User: How does a small protein grip a long helical surface where a greasy stripe runs between charged side chains of both signs? The target is Heat shock factor binding protein 1 from Echinostomatoidea, and the starting design is a 77-residue minibinder.
Target sequence: MDNVEEKTAEQLLLNAGSEEACRKELDSIGRKLDKTMKSIQKALDEMESKFSASIADMDRDLNKLESDITRLMDSSKLDRPDRAKLDRPPLAVNESDGSVQP
Starting binder sequence: SAELAKQAAEQEAKIDELAKRSAKVSPLLEAAAAMNGSSFGKQIKGNKEELKEVDKKIDEAKELQEIAVKLVEKLEN

A model of the two together, with the target as the first chain:
């Protein structure tokens, strides 16, 4: 009786104490892991969001630039670079425009 | 015991998932750098520095996971 139950009871108490200590350490590590992983996820989500917003802004700036170039070509005639012709075509007629003639 | 080993394996899978997400962000930053926009370049530099911080935290999580695995093995023995 004493020999068997004492050894068993002592072993159970030692195992329970050791198991309880290990479980507490695992719980502490798990909380640190959860906190660290949530911080990582938040940082990755923020980086992906900032990157997507930057792409959208760049796309909008390119569209605006394209529109401004079109207006410039319309109003100033930049050139008419072609103007190289500066006046060739329309001329349409030869009248007057210009040059005619000569 | 077996419950703790299962819990440790689940945490390892979560850490691996976060490492995979970090690895996905790296090529996005490289592709953006190849696009070479000037104001975009400043933002990309800041994100590269943040990604280094994330990778450091992933390494810390891997170390914590190794400790957890050893504790589970101790409980099983």
């Amino acid at each position: 009786m004493d020999n068997v139950e004492e050894k068993t009871a002592e072993q159970l108490l030692l195992n329970a104490g050791s198991e309880e200590a290990c479980r507490k350490e695992l719980d502490s590590i798990g909380r640190k892991l959860d906190k660290t992983m949530k911080s990582i996820q938040k940082a990755l989500d923020e980086m992906e969001s900032k990157f997507s917003a930057s792409i959208a802004d760049m796309d909008r700036d390119l569209n605006k630039l394209e529109s401004d170039i079109t207006r410039l070509m319309d109003s100033s005639k930049l050139d008419r670079p072609d103007r190289a012709k500066l006046d060739r075509p329309p001329l349409a007629v030869n009248e007057s425009d210009g040059s005619v003639q000569p | 015991s077996a419950e703790l080993a299962k819990q440790a394996a689940e945490q390892e899978a979560k850490i691996d998932e976060l490492a995979k997400r970090s690895a996905k962000v790296s090529p996005l930053l490289e592709a953006a750098a190849a696009m070479n926009g000037s104001s975009f370049g400043k933002q990309i530099k800041g994100n590269k520095e943040e990604l280094k911080e994330v990778d450091k935290k992933i390494d810390e999580a891997k170390e914590l996971q190794e400790i957890a695995v050893k504790l589970v093995e101790k409980l099983e023995n």

Model: The binder has to cover the grease and also match the charges. On the target, L26, I29, L33, M37, I40, L44, M47, F51 and M58 form the stripe, with charged neighbours such as D45, E48, K50 and D57. The binder lays two helices along it. In helix 2, L71 and V72 cover target L26, L64 reaches I29 and L33, and I58 meets I40. In helix 1, L18 sits on M37 and I40, R21 pairs with D45 and E48, and L28 meets F51. All of this, structures and rankings alike, is computer prediction with no laboratory test behind it.

User: Round 1 is A61H, in helix 2. What does the small alanine do, and how does histidine fare?

Model: A61 only grazes target L33 and T36. The swap is inferior by the score, so the parent sequence stays. The model gives no reliable placement for H61, so its contacts can't explain the drop. A plausible inference is that the larger ring is hard to fit where alanine sat.

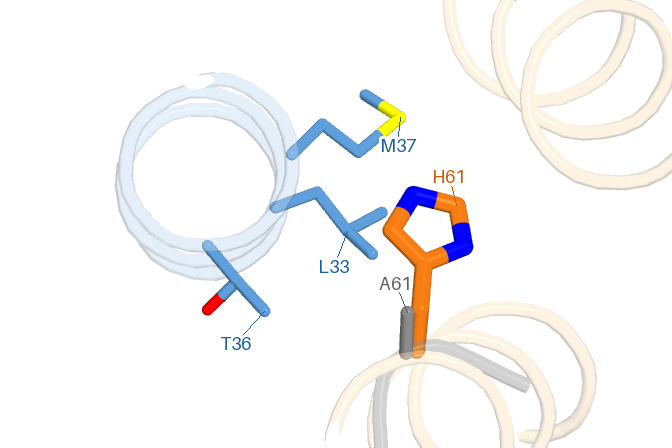
A61H, with the old side chain gray, the new one orange and target residues L33, T36 and M37 blue, the variant laid onto the earlier design's pose. Here and below, any dashes link polar atoms that lie close in one sampled model; the discussion ignores those that don't recur across predictions.

User: Round 2 combines V25A + A61L + L71V. What is at stake at each position?

Model: V25, in helix 1, brushes L44 and E48 of the target; A61 grazes L33 and T36; L71, in helix 2, covers E25 and L26. By the score the trio is inferior, and the parent sequence is kept. None of the new side chains is placed reliably. Two swaps trim greasy bulk and one adds it, so the blame can't be assigned.

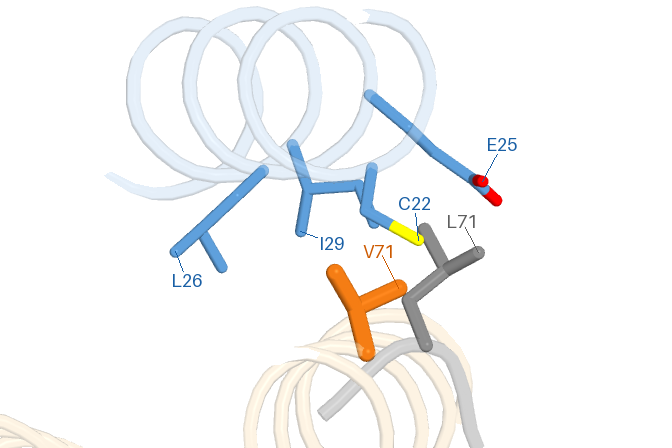
L71V beside target residues C22, E25, L26 and I29.

User: Round 3 is a single swap, L28N, in helix 1. Leucine gives way to a polar side chain next to the target's F51. What happens?

Model: L28 rests against F51 in the parent sequence. The asparagine version is superior by the score and becomes the new parent sequence. N28 still lies against F51, and elsewhere the binder's E50 now forms a salt bridge with the target's K50. That new charge pair may help, but the contacts don't show why asparagine itself should be better.

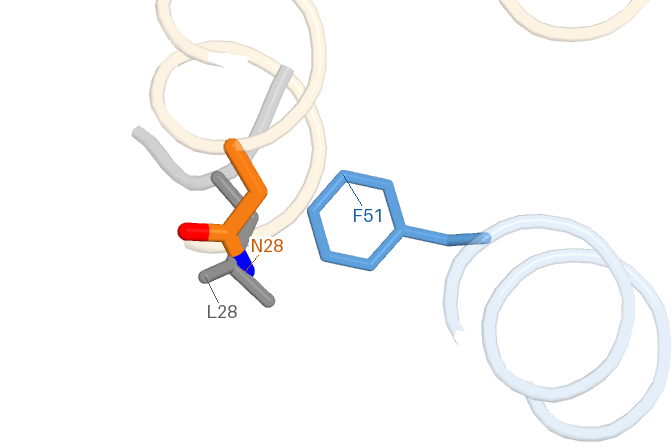
L28N at target residue F51.

User: Round 4 is Q11Y + L71V + L75E. What were the old residues doing?

Model: Q11, in helix 1, just reaches target L33 and M37. Near the end of helix 2, L71 covers C22, E25 and L26, while L75 lies on E19, C22 and R23. This combination is far inferior by the score, and the parent sequence stands. No new contact can be read with confidence. L75E puts a charge where a greasy side chain lay, which may hurt, but the three swaps aren't separated.

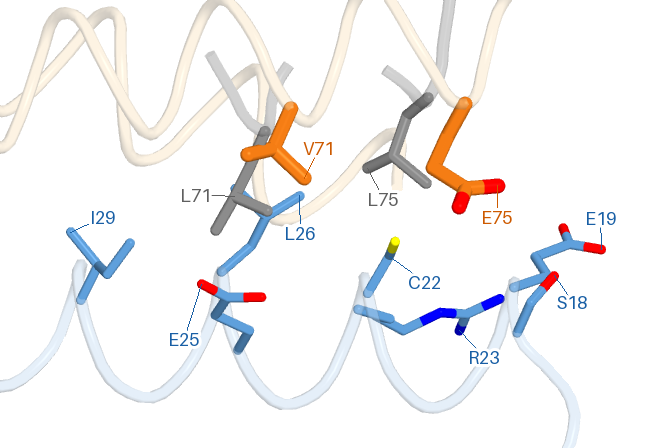
L71V and L75E near target residues E19, C22, R23, E25 and L26.

User: Round 5 brings V25T + A61V + L64R. Which contacts does it put at risk?

Model: Chiefly those of L64, in helix 2, which nestles among target I29, K32 and L33. V25 touches L44 lightly, and A61 does the same with L33 and T36. Scored against the parent sequence, the trio is far inferior and is dropped. The new side chains have no dependable placement. One likely factor is that R64 brings positive charge to a greasy spot beside the target's K32.

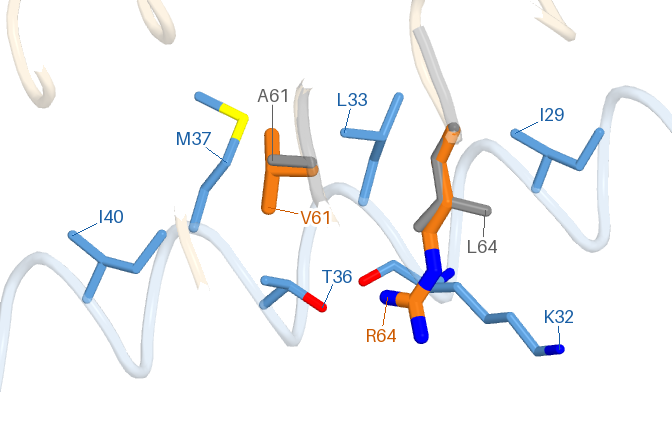
L64R and A61V near target residues I29, K32, L33 and T36, the variant laid onto the earlier design's pose.

User: In round 6, Q11D + N47L + Q65N are swapped together. What do the old side chains offer?

Model: Rather little: Q11 skims L33 and M37, N47 in helix 2 skims M47 and K50, and Q65 skims L33. The trio is superior by the score and becomes the parent sequence. L47 now lies against M47, K50 and F51, D11 rests on L33, and N65 still only skims L33. Some contacts of L64 and L75 are lost. The greasy match at L47 is a reasonable explanation, though the credit belongs to the group.

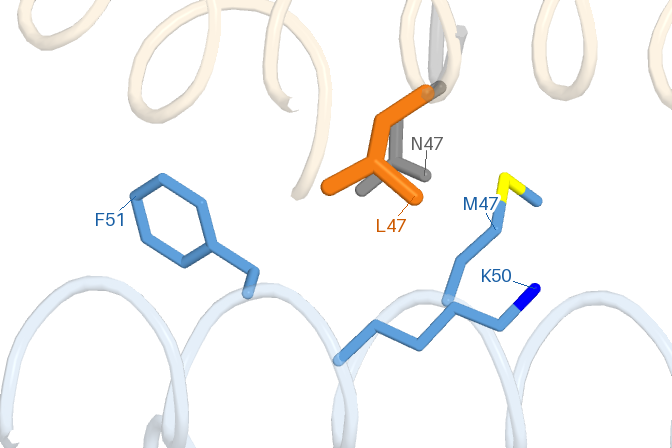
N47L with target residues M47, K50 and F51, the old binder laid onto the new pose.

User: Round 7 tries D11K + L18Q + E50R. What does each replace?

Model: D11 rests on target L33. L18, in helix 1, covers M37, I40 and Q41. E50, in helix 2, lies on M47 and pairs with K50. The result is inferior by the score, leaving the parent sequence unchanged. K11 gains a salt bridge with D34, and R50 gains one with E46, yet R50 also sits near the like-charged K50. Q18 loses its contact with Q41. Repulsion at K50 and a polar group on the greasy stripe may both contribute.

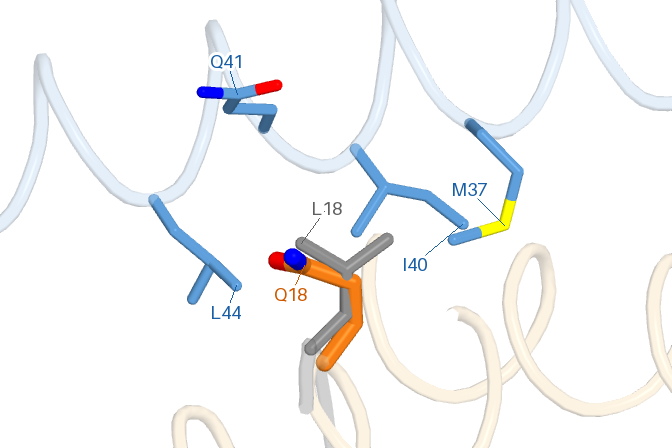
L18Q facing target residues M37, I40, Q41 and L44.

User: Round 8 is F40Q + E50G + K74I, all in helix 2. What does the parent sequence have there?

Model: F40 spreads over target S54, I55 and M58, E50 has its contact with M47 and its charge pair with K50, and K74 has no lasting contact. The new version is inferior by the score and isn't carried forward. Q40 keeps only M58, G50 hardly meets M47, and I74 just reaches C22. The loss of aromatic surface and of a charge pair fits the drop, without showing which matters more.

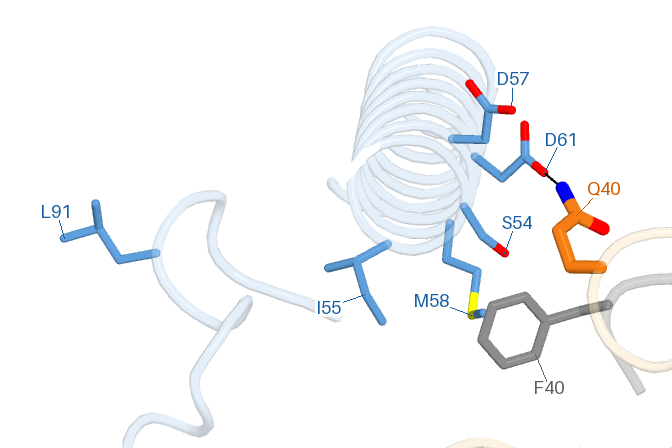
F40Q near target residues S54, I55 and M58.

User: Round 9 is K24E + N28L + L47K, which returns position 28 to leucine. What is there now?

Model: K24 makes no lasting contact, N28 lies on target F51, and L47 covers M47, K50 and F51. This set is far inferior by the score, so the parent sequence holds. L28 still meets F51, but K47 keeps only K50, a residue of the same charge. Contacts from L29, F40 and Q43 also vanish. Like charges meeting at K50 are a likely part of the trouble.

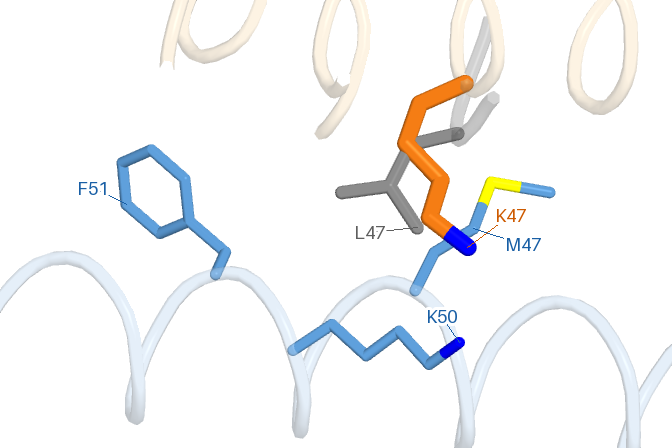
L47K beside target residues M47, K50 and F51.

User: For round 10, K14V + L51V + E63K. Do these positions touch the target?

Model: Two do: K14, in helix 1, lies along target M37, and L51, in helix 2, meets M47. E63 has no steady contact. By the score the trio is level with the parent sequence, which is retained. V14 and V51 keep their methionine partners, K63 stays clear of the target, and gains and losses elsewhere are mixed. Preserved greasy contacts would fit a result this even.

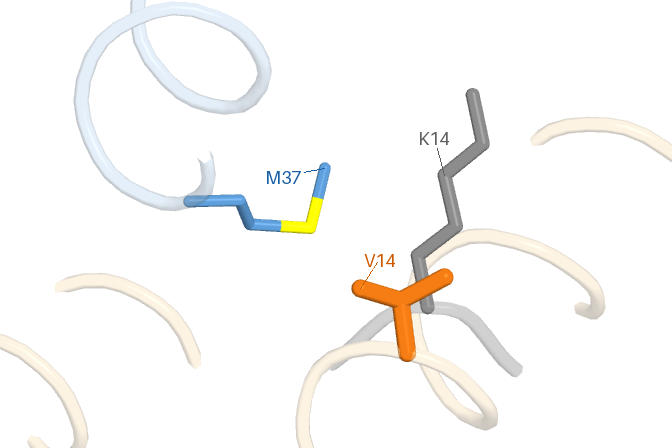
K14V against target residue M37.

User: Round 11 tests E50R alone. What does that isolate?

Model: It isolates the charge at position 50, where E50 touches target M47 and pairs with K50. The swap is inferior by the score, and the parent sequence keeps its glutamate. R50 still touches M47 and finds a new partner in E46, but it lies close to K50. Repulsion between the two positive charges is the likely cost, and the new pair doesn't seem to repay it.

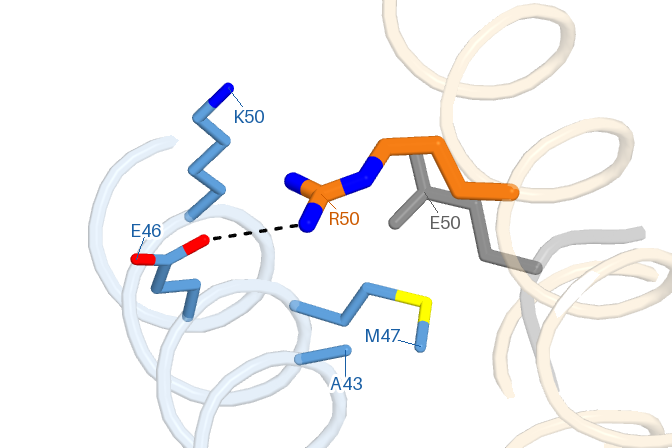
E50R among target residues E46, M47 and K50.

User: Round 12 is E66A, in helix 2. Does E66 reach the target?

Model: Not steadily. Neither version is superior by the score: the two are about equal, and the parent sequence stays. A66 has no steady contact either, which fits a position that plays little direct part in the interface.

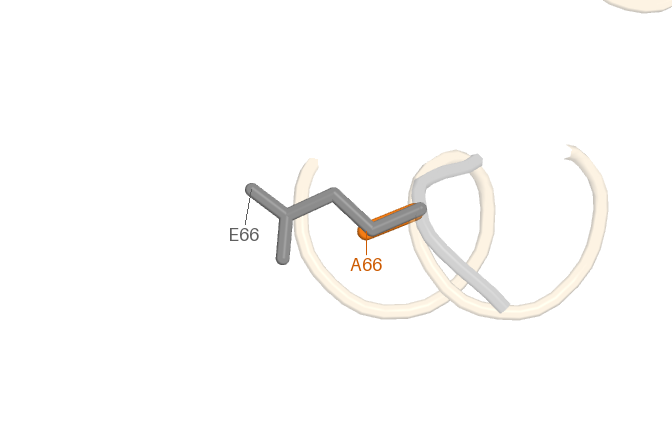
E66A, with no target residue close enough to be drawn.

User: Round 13 swaps one greasy residue for another three times: L18I + F40L + L71V. What do the originals cover?

Model: L18 covers target M37, I40 and Q41; F40 covers S54, I55 and M58; L71 covers C22, E25 and L26. Greasy or not, the trio is far inferior by the score and is set aside. I18 loses Q41 and L40 keeps only S54, while V71 holds all its partners. The lost aromatic ring may matter, but the listed contacts don't fully explain so large a fall.

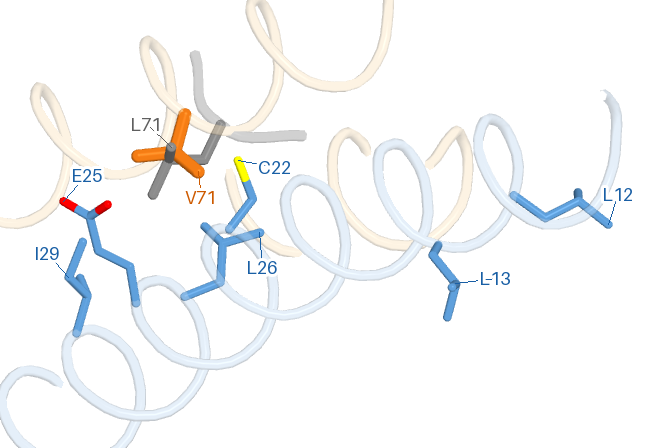
L71V near target residues C22, E25 and L26.

User: Round 14 is F40N + K70S + K74I. Which of these faces the target?

Model: Only F40, on S54, I55 and M58; K70 and K74 have no lasting contact. The trio is inferior by the score, and the parent sequence remains. N40 merely grazes S54 and M58, and S70 and I74 stay out of contact. The predicted pose also shifts, losing contacts made by D11, M35 and Q43. A small polar side chain covers much less than phenylalanine, which may be part of the reason.

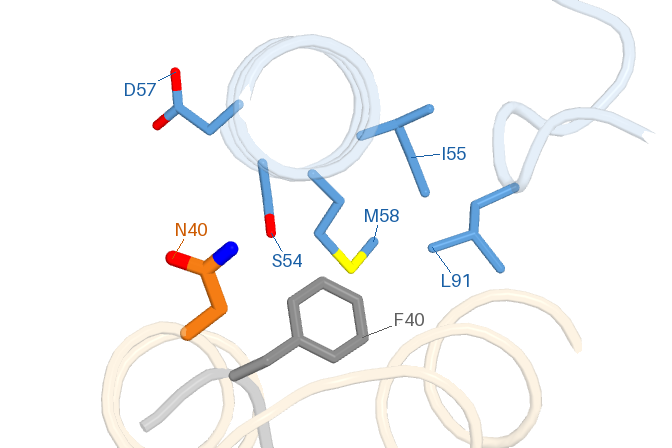
F40N near target residues S54, I55 and M58.

User: Round 15 is L47V + E50A + E63K. What could be lost?

Model: L47's cover over target M47, K50 and F51, and E50's contact with M47 and charge pair with K50. E63 touches nothing steadily. The score puts the trio about even with the parent sequence, which stays. V47 keeps M47 and F51, A50 only grazes M47, and K63 remains free. Unlike arginine, alanine brings no positive charge towards K50, which may be why this change is tolerated.

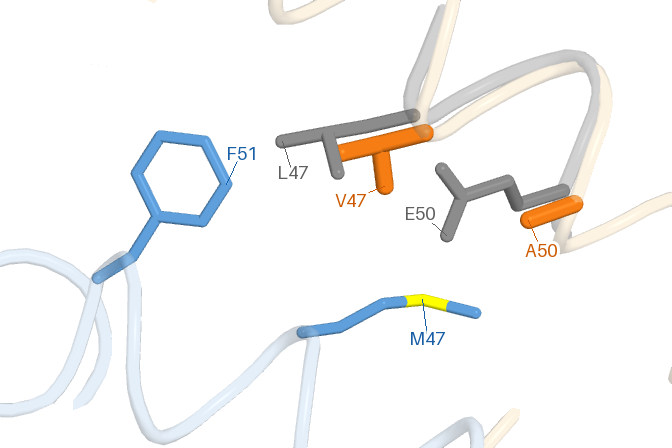
L47V and E50A near target residues M47 and F51, the old binder laid onto the new pose.

User: Round 16 is A32L + S39K + Q43L. What do these three do beforehand?

Model: A32, in helix 1, sits on target F51. In helix 2, S39 has no steady contact, and Q43 hydrogen-bonds to S54. The trio is superior by the score and becomes the parent sequence. L32 reaches both F51 and S54, K39 forms salt bridges with D57 and D61, and L43 trades its hydrogen bond for contact with K50. A few contacts from L29, F40 and I44 disappear. More greasy cover and opposite charges are the likely gains, shared among the three swaps.

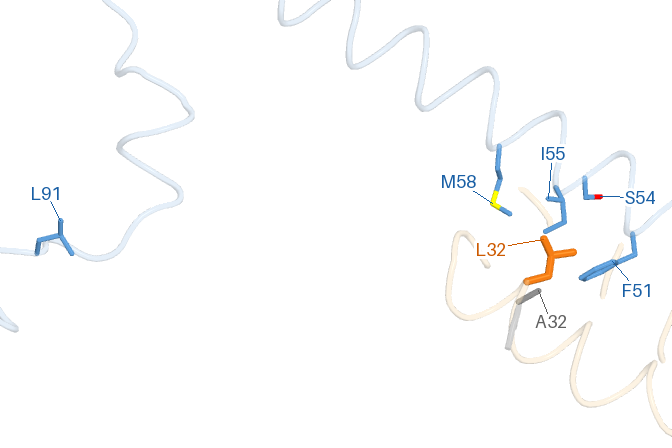
A32L with target residues F51, S54, I55 and M58.

User: Where does that leave the design?

Model: The round 16 sequence is the overall best, far superior by the score to the starting design. It carries Q11D, L28N, A32L, S39K, Q43L, N47L and Q65N.
Final binder sequence: SAELAKQAAEDEAKIDELAKRSAKVSPNLEALAAMNGSKFGKLIKGLKEELKEVDKKIDEAKELNEIAVKLVEKLEN

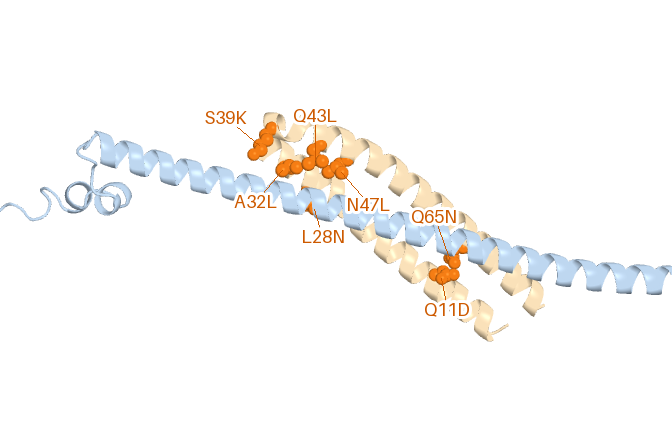
The whole final complex, with the target pale blue, the binder pale orange and the side chains changed from the start as orange spheres.

User: So what does this target want from a binder?

Model: The predictions favor an unbroken greasy face with charges placed to match. L18, L64, L71 and L75 cover the stripe from I40 back to E19, and every group that altered one of them lost, though none was tested alone. F40 is similar: glutamine, leucine and asparagine all appeared in losing groups, so a large aromatic looks best near S54 and M58.

Around M47 and F51, position 47 favors a greasy side chain. Leucine came in with a winning group and valine with an even one, while lysine was in a far inferior one. L32 adds cover at F51. Position 28 is the exception, since asparagine won there on its own.

For charge, R21 suits D45 and E48, and K39 suits D57 and D61. Near K50, avoid positive charge: E50R lost even alone. Glutamate isn't strictly required, as alanine was tolerated in an even group. Keep position 61 small, since histidine alone lost and both leucine and valine were in losing groups. Position 66, away from the target, is freer to change.